Engineer: The target is a putative N-terminal acetyltransferase from Plasmodium, or possibly one domain of it, and the binder is an 88-residue minibinder.

Target sequence: MASYQYLSYVDLYKINNINLDPFTEVFNDKFYLRYIYKWPHMNIVTKEMDDHISGYIIGKEEGLGSNYHGHVTALSIEEDSRRTGRGIDLMNEFEKISKAIHVANFVDLFVRITNEPAINMYQKLGYIVNEEIVNYYCGNESALDMRKYLNMGASACVK

Starting binder: MSEELRRQERAFERFNSDVMQRILDAIEDGTFTPEDLEEEIRDSRRELENPELSDYIRWLIESRLELFERSRRRRRRRRGRGGGGDDQ

Predicted structure:
Amino acid sequence: MASYQYLSYVDLYKINNINLDPFTEVFNDKFYLRYIYKWPHMNIVTKEMDDHISGYIIGKEEGLGSNYHGHVTALSIEEDSRRTGRGIDLMNEFEKISKAIHVANFVDLFVRITNEPAINMYQKLGYIVNEEIVNYYCGNESALDMRKYLNMGASACVK
Amino acid sequence: MSEELRRQERAFERFNSDVMQRILDAIEDGTFTPEDLEEEIRDSRRELENPELSDYIRWLIESRLELFERSRRRRRRRRGRGGGGDDQ
């Protein structure tokens, strides 16, 4: 059974194995350290019983007023642990923390417009497409801004 | 408050204390540059202007802002810049 823990700086070398494609880019320790100290509740890992990290979510809180929200900066699950529910569990935990500790209005994320498996997963989790952001990714690829509102009474949905 | 909730709170306090120590180490070894320190001080002050912050989140930001400001003063004294060569 996996456990959910806050991402600590001593765990940073363990997540490099999950980031296979970004592994050619050396992640700046300062980047992760900044997320860990600025938003200590918003960075969560799944640890298996043997202490190996099978997934992580990294994020922040930003915005003011009705735009105050949690933002998922990265979500990654190791290949062998996909379809085990780790990604769903991490997203659910992030949403709970964002609502309970930060009193955020919604959670959002950016995803490549071509990443259909991820888009489908987020839609099953209740995320809706809010906006297309043109040329967000290197090579002029567009992103989808997807959101999930955390307050039923504050939903933008028409009844 | 249940004993489990108290354990969770203590665990987070230790985690946050370890994070603050890692920041101090990063400042001392140069990973966190003087420019980074100034940026974080500005960002922390801007964050504290948000009137919707909970008391807990405000306390977290204030704690690290104090750390950054103290570290900036300590670094300036050790370097002796701008006539501040007095090591007190």
């Amino acid at each position: 059974m996996a456990s959910y823990q806050y991402l600590s700086y001593v765990d940073l070398y363990k997540i490099n194995n999950i980031n296979l494609d970004p592994f050619t880019e050396v992640f700046n320790d300062k980047f992760y350290l900044r997320y860990i100290y600025k938003w200590p509740h918003m960075n969560i890992v799944t640890k298996e019983m043997d202490d190996h990290i099978s997934g992580y979510i990294i994020g922040k809180e930003e915005g003011l007023g009705s735009n105050y929200h949690g933002h998922v900066t990265a979500l990654s699950i190791e290949e062998d642990s996909r379809r085990t529910g780790r990604g769903i569990d991490l997203m659910n935990e992030f949403e709970k923390i964002s609502k309970a500790i930060h009193v955020a209005n919604f959670v959002d994320l950016f995803v490549r417009i071509t990443n259909e498996p991820a888009i489908n997963m987020y839609q099953k989790l209740g995320y809706i497409v809010n906006e297309e952001i043109v040329n967000y990714y290197c090579g002029n690829e567009s992103a989808l801004d997807m959101r999930k509102y955390l307050n039923m009474g504050a939903s933008a949905c028409v009844k | 408050m249940s004993e489990e909730l108290r354990r969770q709170e203590r665990a987070f306090e230790r985690f946050n204390s370890d994070v603050m120590q890692r920041i101090l180490d990063a400042i001392e070894d140069g990973t966190f540059t003087p420019e980074d320190l100034e940026e974080e001080i500005r960002d922390s002050r801007r964050e504290l202007e948000n009137p919707e912050l909970s008391d807990y989140i405000r306390w977290l930001i204030e704690s690290r802002l104090e750390l950054f400001e103290r570290s900036r003063r300590r670094r300036r004294r050790r370097r002796g810049r701008g006539g501040g060569g007095d090591d007190q």

What site does the binder cover?

Analyst: A patch of aromatic and basic side chains. Target Y37 is surrounded by binder V19, I23, F32, E40, R64 and F68, while acidic residues on the binder's second helix pair with target K30, R34 and K38. Binder F12 and Y56 rest against target H41. All structures and outcomes here are computed predictions, unconfirmed by experiment.

Engineer: E52->D with F68->V: good idea or bad idea for binding?

Analyst: Neither, really. Predicted binding holds steady. Binder loop residue 52 only grazes target G65 in either form. On helix 3, the smaller valine nearly loses target Y37, but binder M20 comes into contact with that ring, which may compensate. Neither edit is kept.

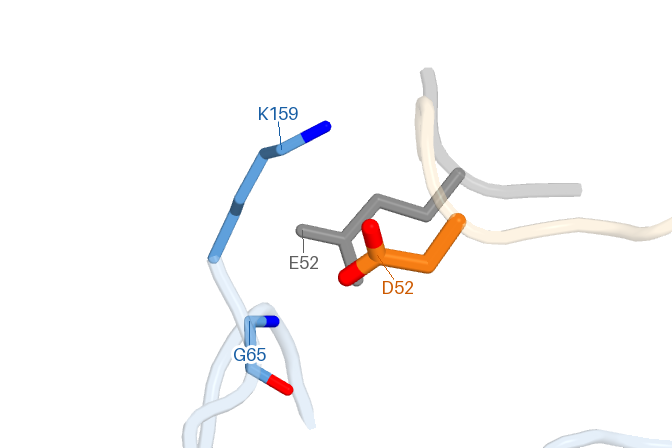
E52->D near target G65 and K159, with the old side chain gray, the new one orange and target residues blue. Throughout, dashed lines are the polar contacts of just the one model drawn; the discussion ignores those that don't recur across predictions.

Engineer: Is the D25->F variant a weaker or stronger partner for the target?

Analyst: Apparently neither, in the prediction. This helix 1 position makes no lasting contact as aspartate or phenylalanine, so the ring seems to have nothing to pack against. The starting design remains the best so far.

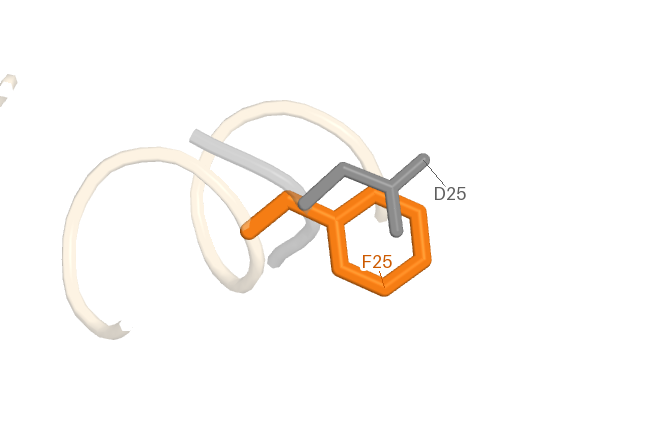
D25->F, with no target residue near enough to draw.

Engineer: Does V19->H weaken binding?

Analyst: Yes, it is predicted to. Valine on helix 1 sits against target I36 and Y37, whereas histidine keeps only I36. A larger, more polar ring probably fits this hydrophobic spot poorly. Valine stays.

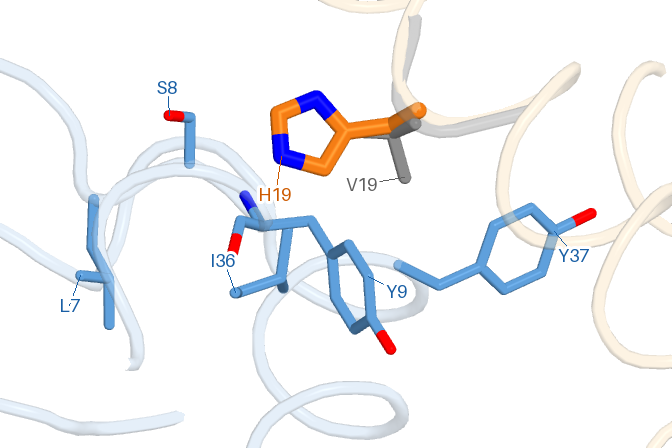
V19->H beside target L7, S8, Y9, I36 and Y37.

Engineer: Describe the change in predicted affinity from N50->R.

Analyst: Predicted affinity holds steady. This binder loop residue trades packing against target L64 for a salt bridge to target E61. Meanwhile, binder E47 loses its bridge to target K38 and ends up near the like charge of E61. The effects may cancel, and the edit is dropped.

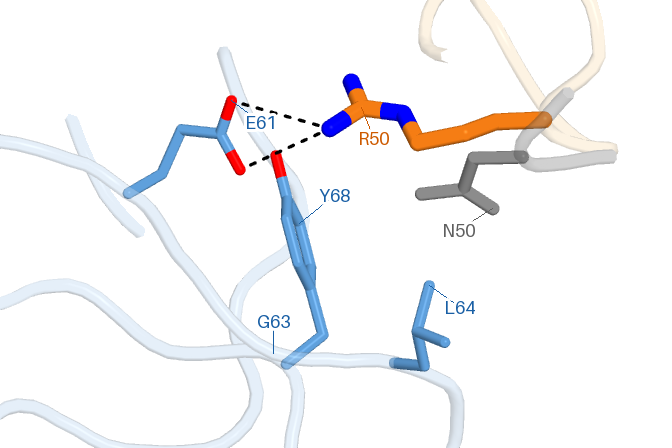
N50->R with target E61, G63, L64 and Y68.

Engineer: Is A11->I with L60->K a gain-of-affinity pair?

Analyst: No, it reduces modelled affinity. Isoleucine gives helix 1 a new contact with target Y6. On helix 3, leucine only brushes target P40 and H41, while lysine bridges to target E61 and hydrogen-bonds to the backbone of target K38. Binder I57 loses target H102, but the contacts don't clearly explain the decline. Both edits are discarded.

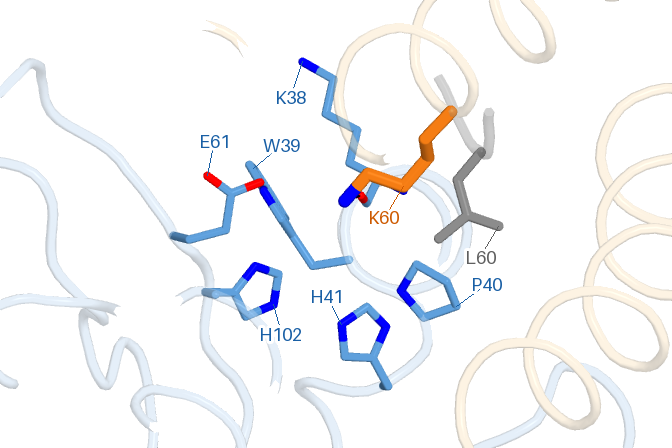
L60->K among target K38, W39, P40, H41, E61 and H102.

Engineer: F32->Y: good idea or bad?

Analyst: Bad idea; predicted binding drops. Phenylalanine in this binder loop lies against target Y37. With tyrosine, the binder's placement is too uncertain to say what the added hydroxyl does. Phenylalanine stays.

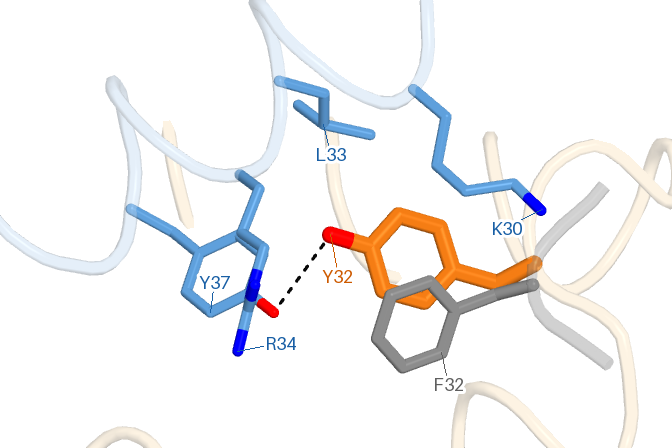
F32->Y near target K30, L33, R34 and Y37.

Engineer: Is the Y56->K variant a weaker or stronger partner?

Analyst: Weaker, the prediction suggests. Tyrosine on helix 3 hydrogen-bonds to target H41 and packs against both it and target I101. Flexible lysine may be unable to replace that broad ring, though the variant has no reliable pose to confirm this. Tyrosine is retained.

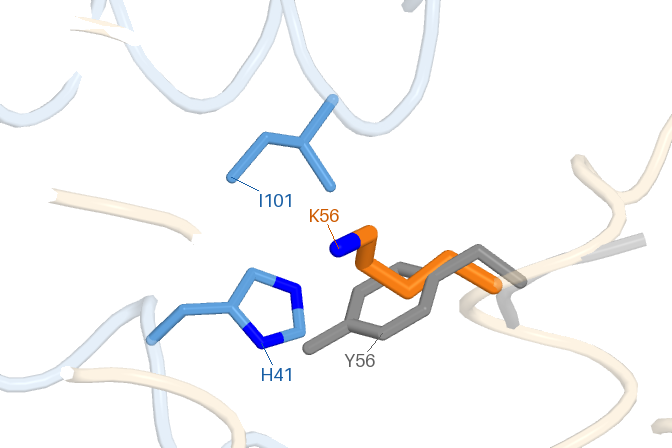
Y56->K beside target H41 and I101.

Engineer: Does R22->V with I57->Q weaken binding?

Analyst: No, it strengthens predicted binding. On helix 1, valine keeps arginine's contact with target Y9. On helix 3, isoleucine packs against target I101 and H102, whereas glutamine lies against target Y68 and hydrogen-bonds to the backbone of target G63, something an isoleucine side chain cannot do.

The whole binder shifts, too. Its Q8 gains a hydrogen bond to the backbone of target I101, its A26 reaches target Y9, and its F15 exchanges target L7 and S8 for H41. Neither edit can be credited alone, and both enter the best design so far.

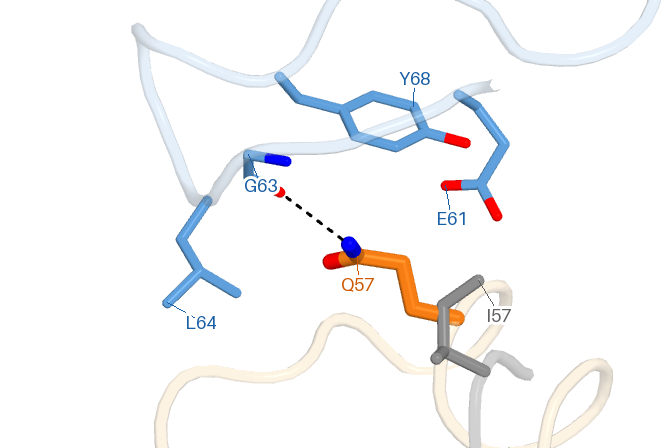
I57->Q with target E61, G63, L64 and Y68, the old binder overlaid on the new pose.

Engineer: How does predicted affinity change with F12->I?

Analyst: Predicted affinity rises. Both side chains touch target H41 from helix 1, but further along, binder V22 gains target I36 and binder D25 gains target Y9. The smaller residue may let the helix settle closer, outweighing a lost salt bridge between binder D36 and target R34. The edit is carried forward.

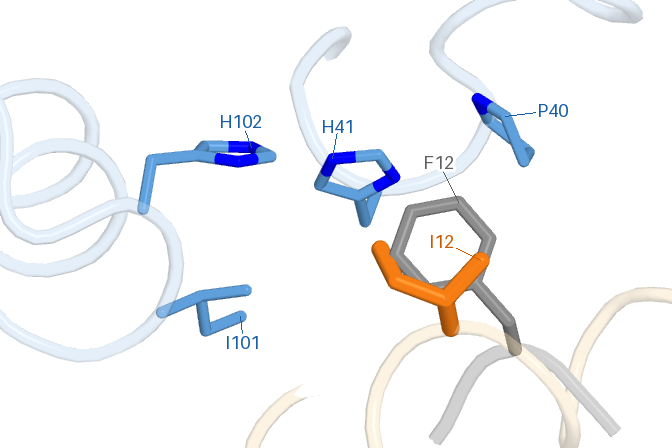
F12->I near target P40, H41, I101 and H102.

Engineer: On this background, is D25->F a gain-of-affinity substitution?

Analyst: No, it sharply reduces computed affinity. Either residue contacts target Y9, but with phenylalanine, binder V22 loses target I36. Now that position 25 is in the interface, extra bulk may push the helix away, which would explain why the same edit is neutral on the starting design. Aspartate stays.

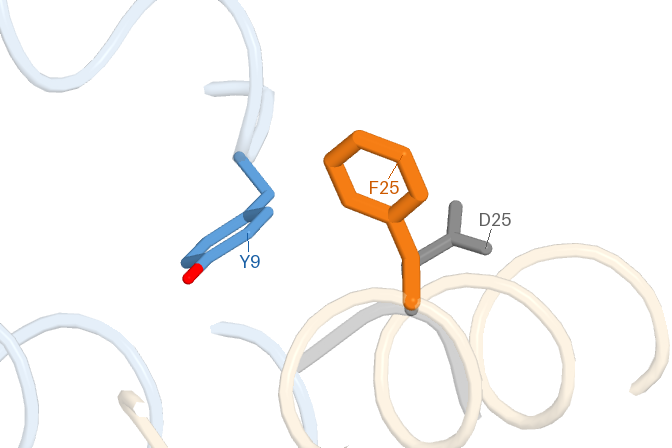
D25->F beside target Y9.

Engineer: Q8->Y with V19->I: good idea or bad?

Analyst: Bad idea; predicted binding drops steeply. Both sit on helix 1. Tyrosine touches target I101 but gives up glutamine's hydrogen bond to its backbone, while isoleucine keeps valine's current partners, target Y37 and P40. Binder A11, V22 and D25 all lose packing, suggesting that added bulk unseats the helix. Either edit could be responsible, and neither is kept.

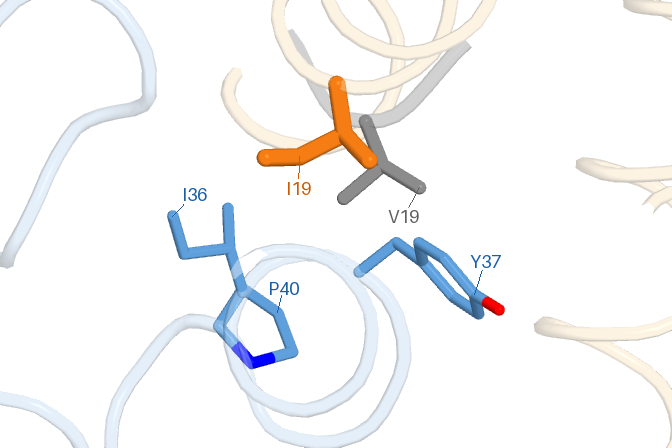
V19->I with target I36, Y37 and P40.

Engineer: Does V19->A make a weaker or stronger partner?

Analyst: Weaker, as modelled. Alanine loses target P40 and hardly reaches target Y37, so it is probably too small for the space valine fills. The best design so far is unchanged.

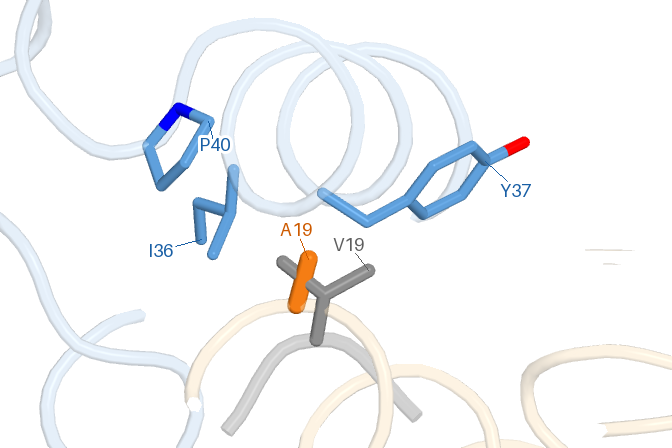
V19->A with target I36, Y37 and P40.

Engineer: Does Q8->W with F68->Y weaken binding?

Analyst: Yes, in the prediction it does. Tryptophan lies against target H41 and I101 without glutamine's hydrogen bond, and binder A11, I12 and V22 lose contacts. Binder residue 68 packs against target Y37 with either ring. The losses cluster on helix 1, but the edits' effects can't be separated. Both are dropped.

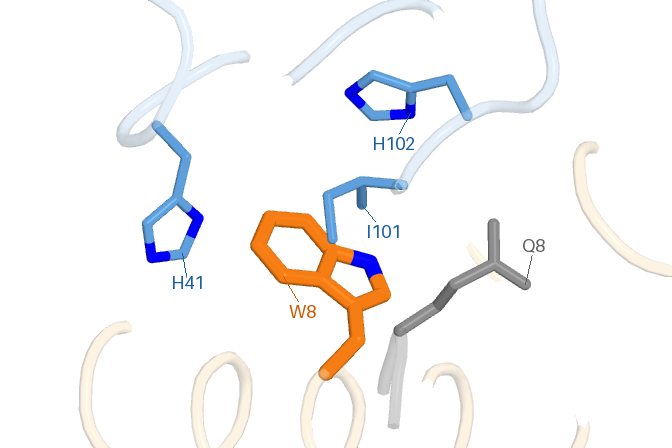
Q8->W near target H41, I101 and H102, the old binder overlaid on the new pose.

Engineer: Describe the change in predicted affinity from E4->F.

Analyst: Predicted affinity falls a long way. Near the start of helix 1, glutamate only skims target V103, while phenylalanine packs against it. Binder Q8 gains packing against target I101 as binder A11 loses it. These small changes don't account for so large a fall. Glutamate stays.

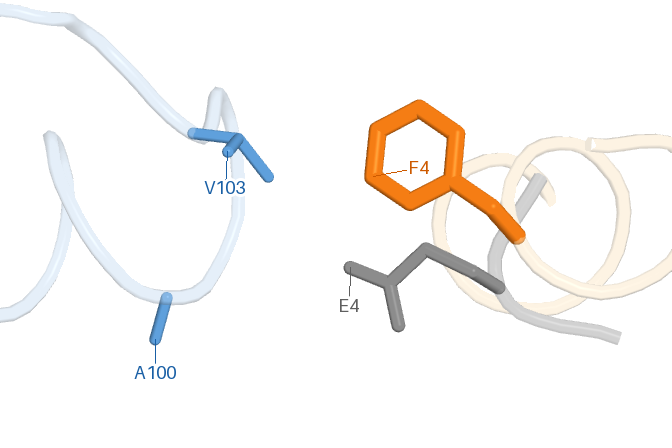
E4->F beside target A100 and V103.

Engineer: Is Q8->R a gain-of-affinity substitution?

Analyst: Yes, computed affinity improves. Arginine preserves glutamine's hydrogen bond to the backbone of target I101 and adds packing against target I101 and V103. Binder Y56 also gains a bond to that backbone. A long, flexible donor seems able to bond and pack at once, whereas the aromatic replacements here only pack. The edit is kept.

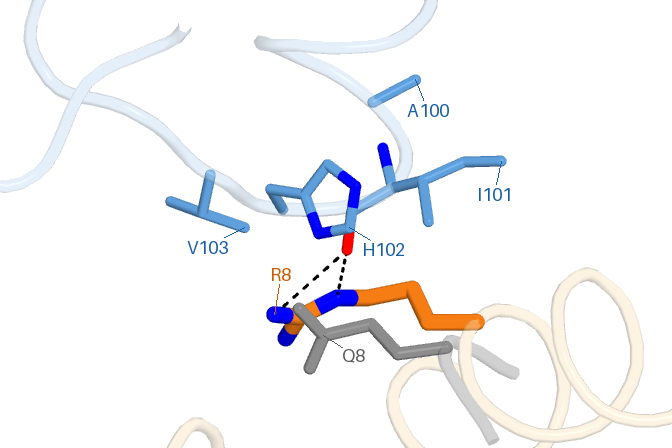
Q8->R among target A100, I101, H102 and V103.

Engineer: Which design is best overall?

Analyst: The one carrying Q8->R, F12->I, R22->V and I57->Q. It is predicted to bind far better than the start, with a confidently modelled interface.

Final binder: MSEELRRRERAIERFNSDVMQVILDAIEDGTFTPEDLEEEIRDSRRELENPELSDYQRWLIESRLELFERSRRRRRRRRGRGGGGDDQ

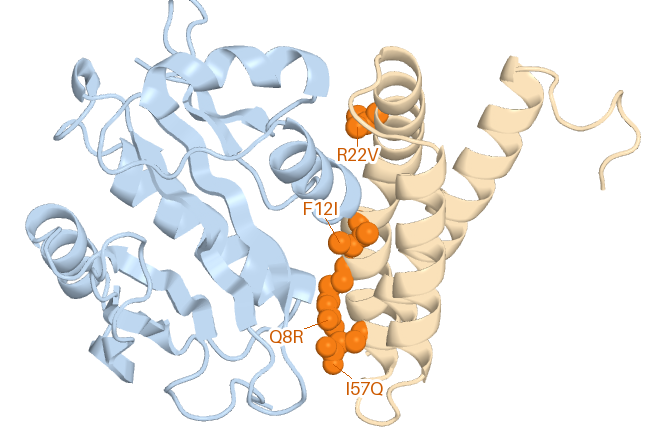
The final complex, with the target pale blue, the binder pale orange and side chains that differ from the start as orange spheres.

Engineer: So what does this target want from a binder?

Analyst: The predictions favor a hydrophobic cluster around target Y37, formed by binder V19, I23, F32 and F68. Valine does better than alanine or histidine at 19, and phenylalanine better than tyrosine at 32. Alongside, the binder's acidic D36 and E40 meet target K30, R34 and K38.

They also favor side chains that both pack and hydrogen-bond to the target's backbone: binder R8 and Y56 at target I101, and binder Q57 at target G63. Modest aliphatic residues suit binder positions 12 and 22, though V22 and Q57 are supported only as a pair.

The main thing to avoid is new aromatic bulk where helix 1 meets the target, at binder positions 4, 19, 25 and probably 8. An added contact or salt bridge need not raise predicted affinity, especially when packing elsewhere is lost.